Q: What is the target?

A: It is a nuclear transport factor 2 family protein from an Actinomycetes bacterium, or possibly one domain of it. The binder is a nanobody. All structures and binding outcomes here are computed, with no measurements behind them.

Q: Here are the sequences, each numbered sequentially, without an antibody numbering scheme.

Target: MFGVMNADAAARRWIDAWSRSWRELDADLLQPIYTPETVHRSHPFREPGNPIDYARWALAEEEGEPEVWMGEPVVAGDRAAIEWWAVVTENGKEVSLAGTSIVRFGADGRAVEQTDYWGHAEGSIRPFKGWGQTPSGSGPTPAP

Starting nanobody: EVQLVESGGGLVQAGGSLRLSCVASGIYIEFSRLAWYRQPPGNERDWVATIYLVSTKYADSVKGRFTVSRDNAKNTLYLQMNSLEPEDTATYYCWDDDNKIWGQGTLVTVSS

Here is the predicted structure of the unmutated complex.
């Protein structure tokens, strides 16, 4: 096989696709980053499913112009941890979502596995200062 | 295994109130898209109400009378039904839209 995309490049492609897809409420923009066989859990407590079908389901209820932020990807081997944050409106109410997707990439840079870990809060809460940046230097290990 | 178990149905006079419960296991309902449906005798199942995250939606026929809610600590979905009418007589079902799972239902009979 020719052309192996490293996970950093694949993660940035994933970030671009999701940023555009979410902001535009258009799940079809995700087509290039997934395969028909991608195993996607949209929360660890959910059954696996197709990521494009999930996106159509999830974005269909969102209104207006979602605000979306993506963090600097954290890459190890063929996997990346990608932080994201959004403020969306569903049925006239604002909700804030923040989470991390753990994505494993195939050789062509498309996601083969993805699990999303996230929480939510009522209202419009935007990322705190420094969110999504790679820390410079040493810092304490985060508590569990 | 995901399970949904409804309870709280019974016979009630028109104008009365009733609260239905749906206890879930095998899922964490805080992050689930959950709904109530009802099936009147001899009819198809009709959507009643949906709750997802902070959002609730209601069928026009029940707006202002029914309230869907949940208690995340008890992993339980509720349907508070006020100002009941004979037309509300039905078997009420809990539905998990994420996993496509129905509960077994609980019968509500509203007498005139």
């Amino acid at each position: 096989m020719f052309g192996v995309m490293n996970a950093d490049a694949a993660a940035r492609r994933w970030i671009d696709a999701w940023s555009r897809s979410w902001r535009e409420l258009d799940a079809d923009l995700l087509q290039p980053i997934y395969t028909p066989e991608t195993v996607h859990r949209s929360h660890p407590f959910r059954e696996p499913g197709n990521p494009i079908d999930y996106a159509r389901w999830a974005l269909a209820e969102e209104e207006g112009e979602p605000e979306v932020w993506m963090g600097e990807p954290v890459v190890a081997g063929d996997r990346a941890a990608i932080e994201w944050w959004a403020v969306v409106t569903e049925n006239g109410k604002e909700v804030s979502l923040a989470g991390t997707s753990i994505v494993r990439f195939g050789a062509d840079g498309r996601a083969v596995e993805q699990t999303d870990y996230w929480g939510h809060a009522e209202g419009s809460i935007r990322p705190f200062k420094g969110w999504g940046q790679t820390p410079s230097g040493s810092g304490p290990t985060p508590a569990p | 295994e995901v399970q949904l178990v409804e309870s709280g149905g019974g016979l009630v006079q028109a104008g009365g109130s009733l609260r239905l419960s749906c206890v879930a296991s095998g899922i964490y309902i805080e992050f689930s898209r959950l709904a109530w449906y009802r099936q009147p005798p001899g009819n198809e199942r009709d959507w009643v109400a949906t709750i997802y995250l902070v959002s609730t939606k209601y069928a026009d026929s029940v707006k202002g009378r029914f309230t869907v809610s949940r208690d995340n600590a008890k992993n339980t979905l509720y349907l508070q039904m006020n100002s009941l009418e004979p037309e509300d007589t039905a078997t009420y079902y809990c539905w998990d839209d994420d996993n496509k799972i129905w509960g077994q239902g609980t019968l509500v009979t509203v007498s005139s």

Where is the site?

A: It spans a target loop carrying H43, F45 and R46, a helix with W57, nearby E61, and a strand-and-turn region including E90, N91, K93, V95, W118, H120 and E122. Each mutant is built on the working design, the best so far, and compared with it.

Q: Binder R33 in CDR1 rests against target W57, while S55 in CDR2 grazes target E90 and N91. Would I be expected to regret ordering R33E with S55T?

A: Probably; predicted binding gets worse, and the mutant cannot be placed reliably. A negative charge near target E61 and E90 may be unwelcome, but either swap could be responsible.

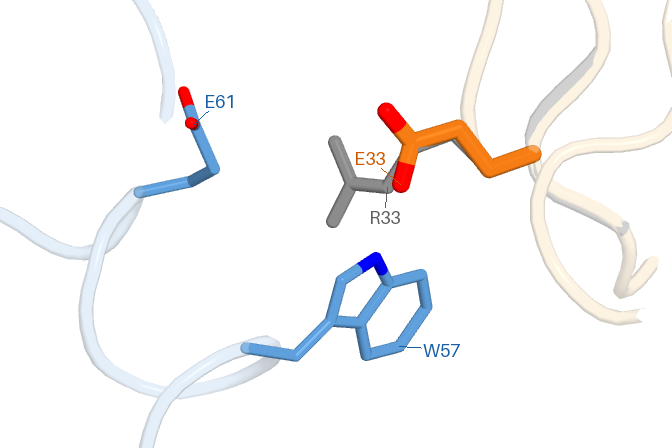
R33E overlaid on the earlier pose near target W57 and E61, with the old side chain gray, the new one orange and target residues blue. In every panel, a dashed line is a polar contact in that particular model; the description keeps to bonds found in a majority of the models.

Q: With S55L alone, replacing that lightly touching serine, would the modelled complex be more or less stable?

A: Less stable, with no dependable binding pose. Leucine may be too bulky beside target E90 and N91.

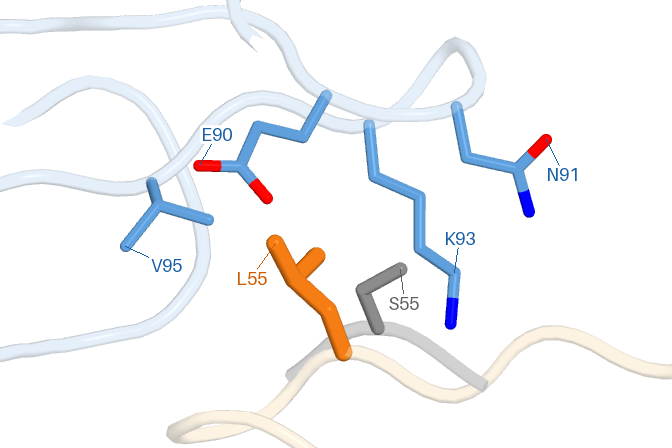
S55L beside target E90, N91, K93 and V95.

Q: Binder L53 in CDR2 lies against target W118 and H120. Which way does predicted binding move for L53F plus S55E?

A: Downward, and the pose is again uncertain. The ring might crowd its neighbors, or the glutamate might repel target E90; the pair leaves this unresolved.

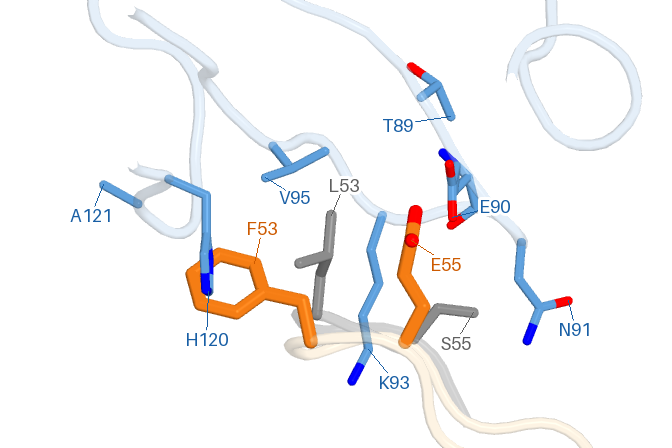
L53F and S55E overlaid on the earlier pose near target E90, N91, V95 and H120.

Q: In CDR3, binder D98 forms a salt bridge with target R46, and N99 brushes target E47. Is D98Y with N99D predicted to be enhancing, neutral or detrimental?

A: Enhancing, so this becomes the working design. Y98 lies against target R46 and W57, D99 makes no lasting contact, and binder Y52 loses its hydrogen bond to R46. The spot may be better off without aspartate, though neither swap can be credited from this pair alone.

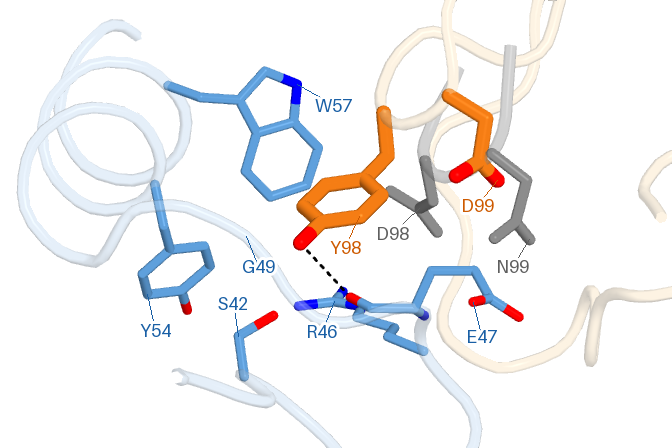
D98Y and N99D near target R46, E47 and W57.

Q: Binder F31 in CDR1 contacts target H43, W118 and H120, and its backbone hydrogen-bonds to R46. Am I likely to regret F31I?

A: No, predicted binding improves, and I31 joins the working design. It gives up target H120 but keeps the rest. A smaller hydrophobic side chain may fit more comfortably against H43 and W118.

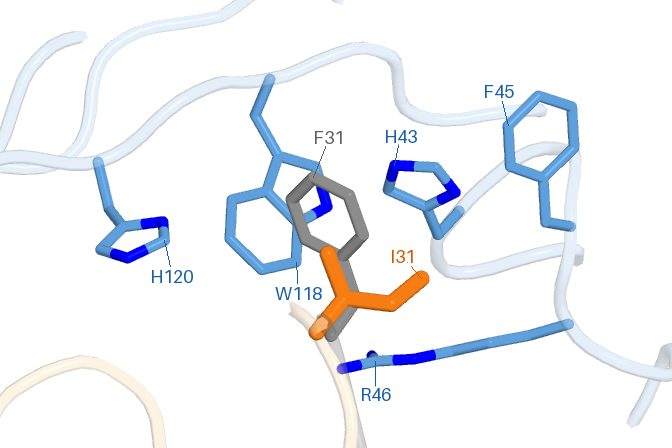
F31I among target H43, R46, W118 and H120.

Q: In this working design, binder Y52 in CDR2 again hydrogen-bonds to target R46 and leans on W57. What does Y52T do to the complex's computed stability?

A: It becomes much less stable. Threonine touches and hydrogen-bonds to target E90 instead, and binder S55 loses a hydrogen bond it had acquired to the E90 backbone. Threonine is presumably too short to link R46 and W57.

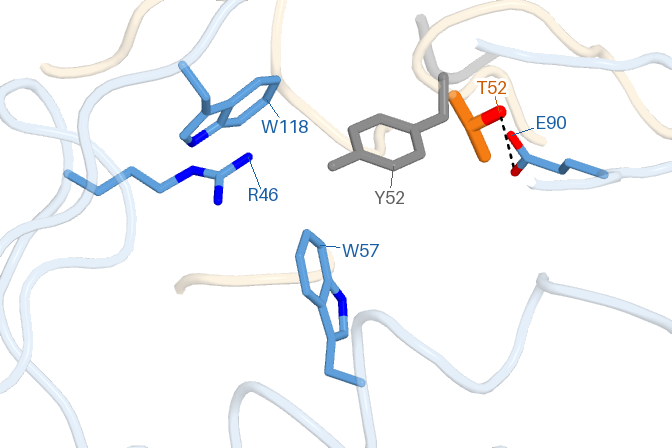
Y52T near target R46, W57 and E90.

Q: Binder Y98 sits against target R46 and W57 and now hydrogen-bonds to the E47 backbone. In which direction does Y98G shift predicted binding?

A: Neither, to any clear degree, and Y98 stays. Glycine only grazes target W57, and binder S55 loses its bond to E90. Apparently neither that bond nor the tyrosine ring is essential.

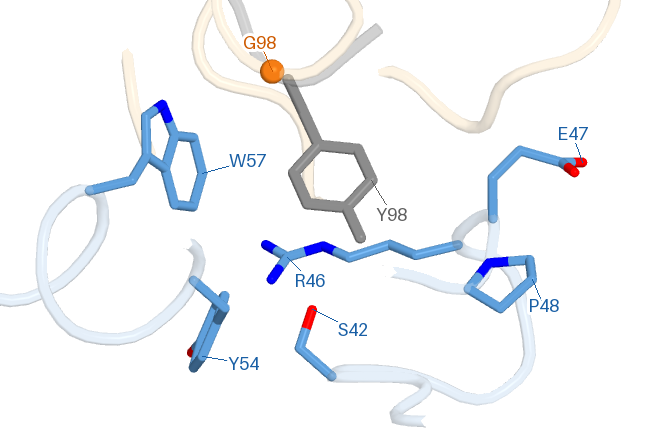
Y98G near target R46, E47 and W57.

Q: How would you classify the predicted effect of L53T, at the leucine touching target W118 and H120?

A: Strongly detrimental. Threonine keeps only H120. Binder Y52 moves from target W57 to E61, and S55 leaves E90. Leucine's hydrophobic reach to W118 probably helps seat the whole loop.

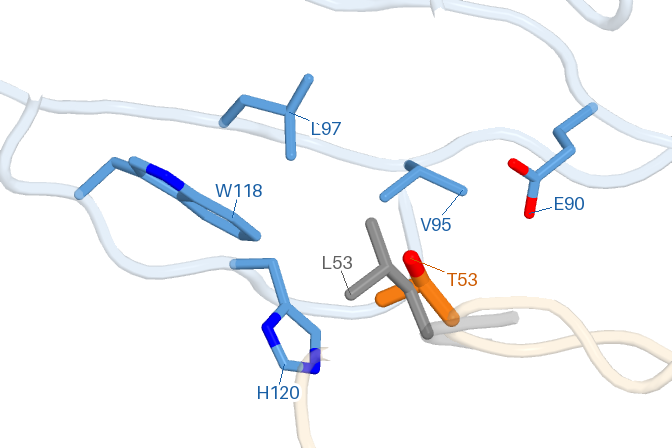
L53T near target W118 and H120.

Q: Binder V54 in CDR2 nestles against target K93, V95 and E122. Should I expect to regret V54L?

A: Probably; modelled binding weakens. Leucine keeps E122 but trades K93 and V95 for H120 and A121. Binder I31 also loses target W118, and S55 loses E90, suggesting that the longer side chain displaces its neighbors.

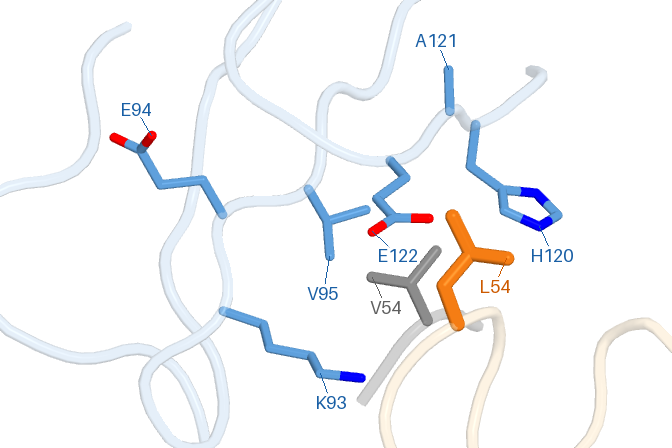
V54L among target K93, V95, H120, A121 and E122.

Q: If V54R replaced that same valine, would the predicted complex gain or lose stability?

A: It would lose stability. Arginine touches target V95, A121 and E122 and hydrogen-bonds to H120, but lets go of K93. As with leucine, extra length seems a poor fit, even with new hydrogen bonds.

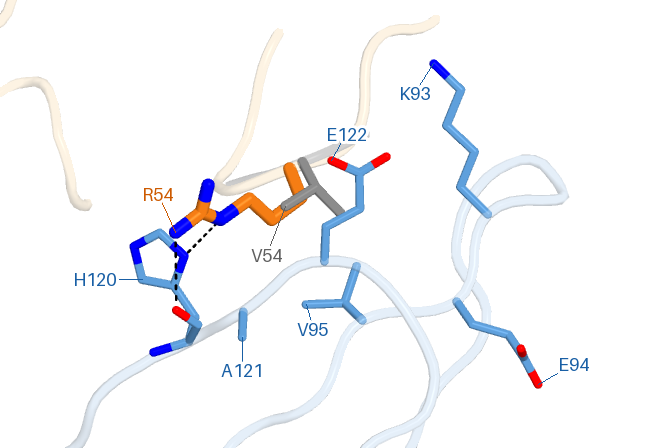
V54R among target K93, V95, H120 and E122.

Q: Binder D97 in CDR3 hydrogen-bonds to target W57, and L53 still meets W118 and H120. Where does predicted binding go with L53F plus D97E?

A: Sharply downward, with no trustworthy pose. Both swaps enlarge a contacting side chain, so crowding is plausible, but the blame cannot be divided.

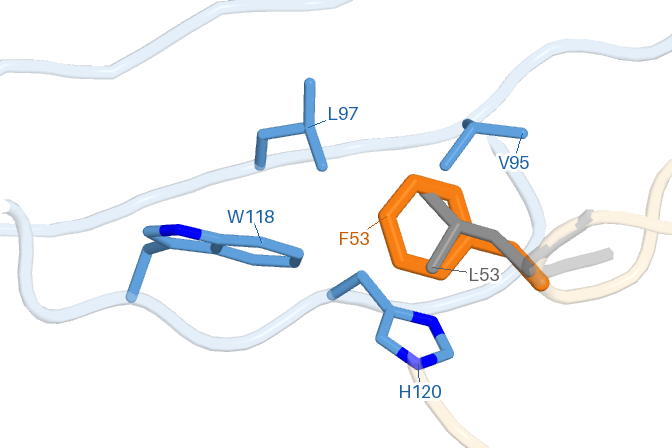
L53F near target V95, L97, W118 and H120.

Q: Take Y52W, at the tyrosine linking target R46 and W57. Is its computed effect enhancing, neutral or detrimental?

A: Detrimental. Tryptophan keeps W57 but hydrogen-bonds to E90 in place of R46, while binder S55 and Y98 lose their bonds to the target backbone. Its cost is smaller than threonine's, suggesting that a ring helps and that tyrosine's hydroxyl adds something more.

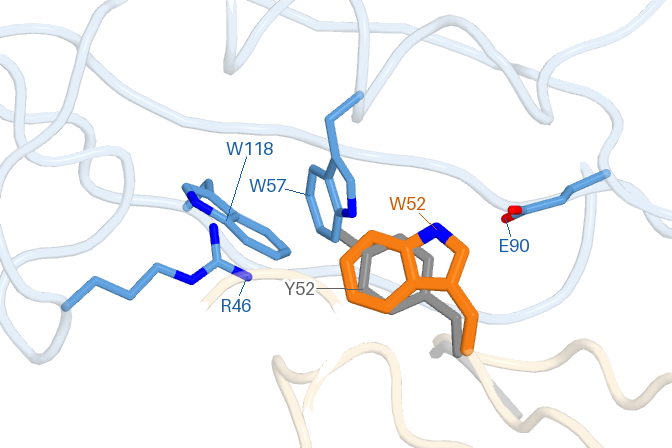
Y52W near target R46, W57 and E90.

Q: Would the predictions make me regret L53H, another replacement for the leucine against target W118 and H120?

A: Very probably; predicted binding gets far worse. Histidine keeps both contacts and adds a hydrogen bond to target E90, but binder V54 slips off V95 and S55 no longer rests on E90. A polar ring seems a poor substitute in this hydrophobic spot.

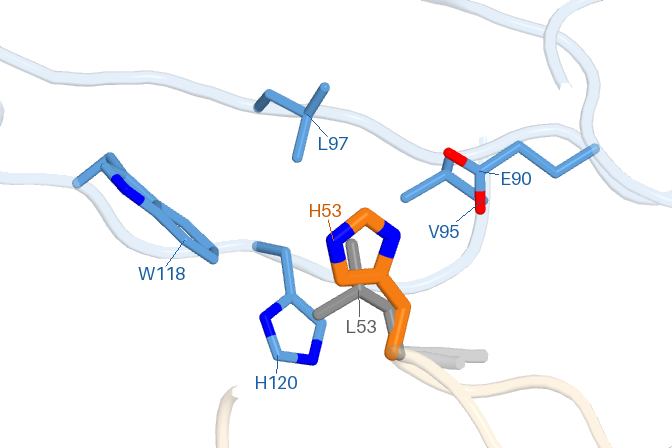
L53H near target E90, V95, W118 and H120.

Q: Binder R33 lies along target W57 and now hydrogen-bonds to its backbone. How stable is the modelled complex with R33Q?

A: Far less stable. Glutamine still touches W57 but loses the hydrogen bond, and binder S55 loses its bond to E90. Arginine's length and positive charge probably both matter beside target E61 and E90.

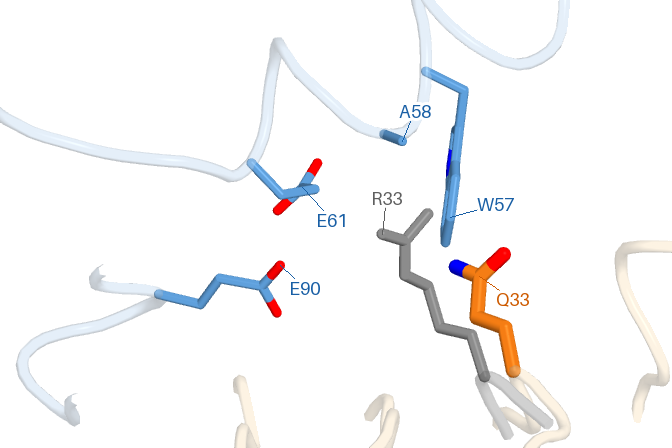
R33Q near target W57, E61 and E90.

Q: Binder Y28 in CDR1 rests on target F45. What is the direction of any predicted change for Y28V?

A: Upward: binding is expected to improve, and V28 enters the working design. Valine rests on F45 too, so the contacts do not explain the gain.

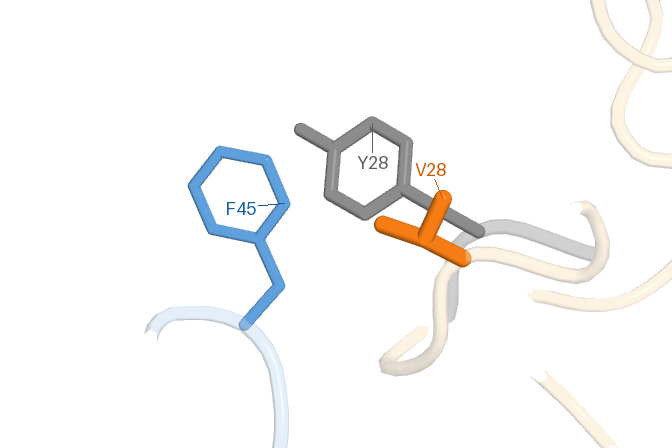
Y28V beside target F45.

Q: Binder Y98 still contacts target R46, W57 and the E47 backbone. How does Y98N rate for predicted affinity?

A: Neutral, so the tyrosine remains. Asparagine touches only W57. Like glycine, it suggests that the other contacts here contribute little.

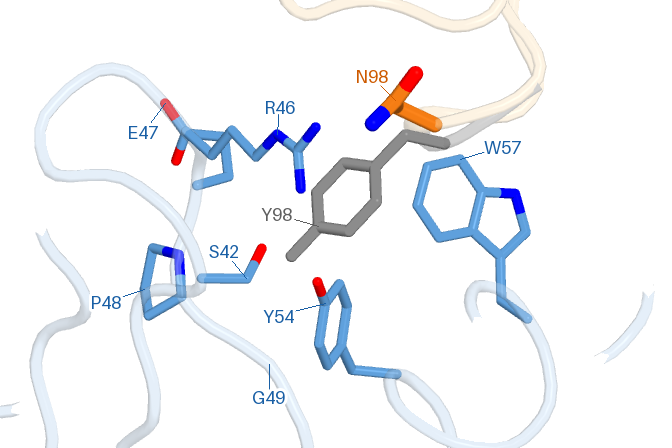
Y98N near target R46, E47 and W57.

Q: Binder S55 touches target E90 and hydrogen-bonds to its backbone. Binder K57, also in CDR2, forms a salt bridge with target E61 and touches N91. Is S55R with K57R an order I'm likely to regret?

A: Probably; computed binding declines. R57 keeps the lysine's contacts, while R55 reaches target V95 and replaces the backbone bond with a salt bridge to E90. Bulk at 55 would fit the S55L result, but K57R may contribute.

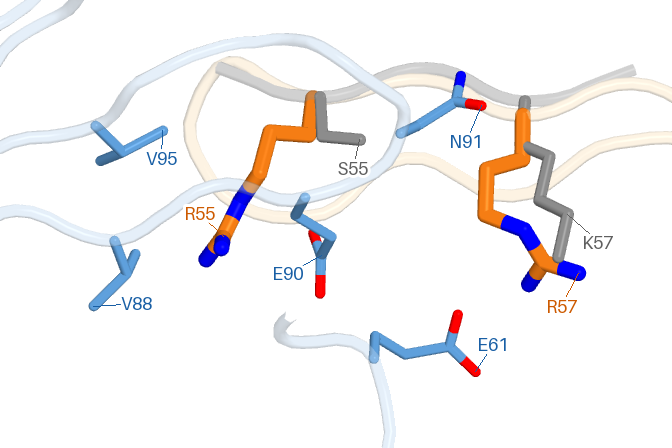
S55R and K57R near target E61, E90, N91 and V95.

Q: With Y98D, exchanging the tyrosine against target R46, E47 and W57 for the original aspartate, is the predicted complex more or less stable?

A: Less stable. Aspartate restores the salt bridge to R46 and touches W57. Since glycine and asparagine are tolerated, the negative charge is the likely problem, perhaps because binder D97 and D99 and target E47 are close. This suggests that removing D98 helped in the earlier pair.

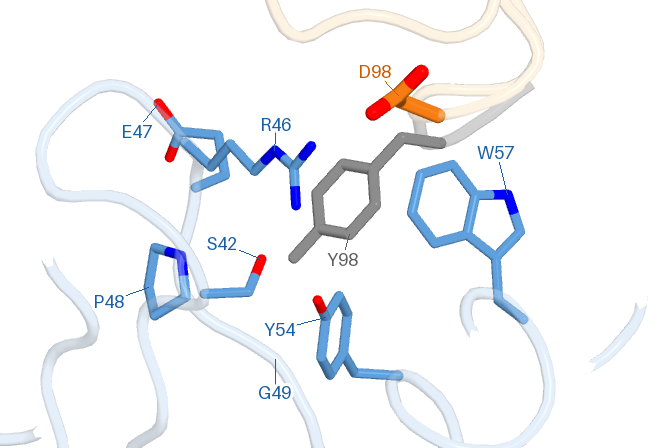
Y98D near target R46, E47 and W57.

Q: Which design comes out best overall?

A: The one carrying Y28V, F31I, D98Y and N99D. It is predicted to bind far better than the start, with a confidently modelled interface.

Final nanobody: EVQLVESGGGLVQAGGSLRLSCVASGIVIEISRLAWYRQPPGNERDWVATIYLVSTKYADSVKGRFTVSRDNAKNTLYLQMNSLEPEDTATYYCWDDYDKIWGQGTLVTVSS

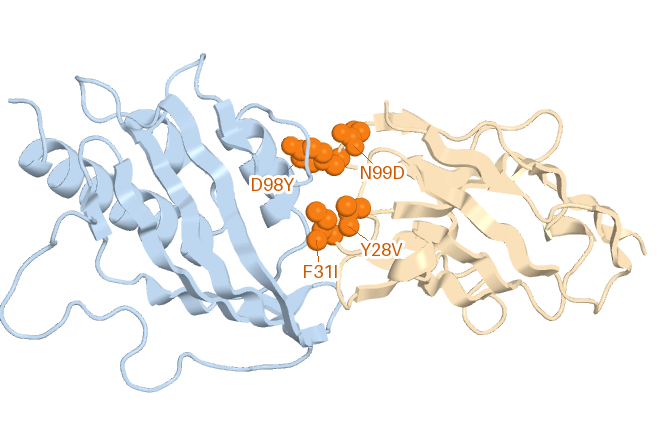
The final complex, with the target pale blue, the binder pale orange and the changed side chains as orange spheres.

Q: What does this target want from a binder?

A: The predictions favor compact hydrophobic side chains in CDR1: valine at 28 against target F45, and isoleucine at 31 against H43 and W118. They favor arginine at 33, which lies along target W57 and forms a salt bridge with E90 in the final model.

In CDR2 they favor tyrosine at 52 linking target R46 and W57, leucine at 53 against W118 and H120, valine at 54 against K93, V95 and E122, and a small serine at 55 beside E90. Binder K57 pairs with target E61 and binder D97 with target W57, though neither is changed alone. Position 98 accepts varied uncharged residues.

The predictions argue against shortening R33, replacing Y52, polar residues at 53, longer side chains at 54 or 55, and aspartate at 98. A new hydrogen bond or salt bridge does not by itself improve predicted binding here; fit seems to matter more.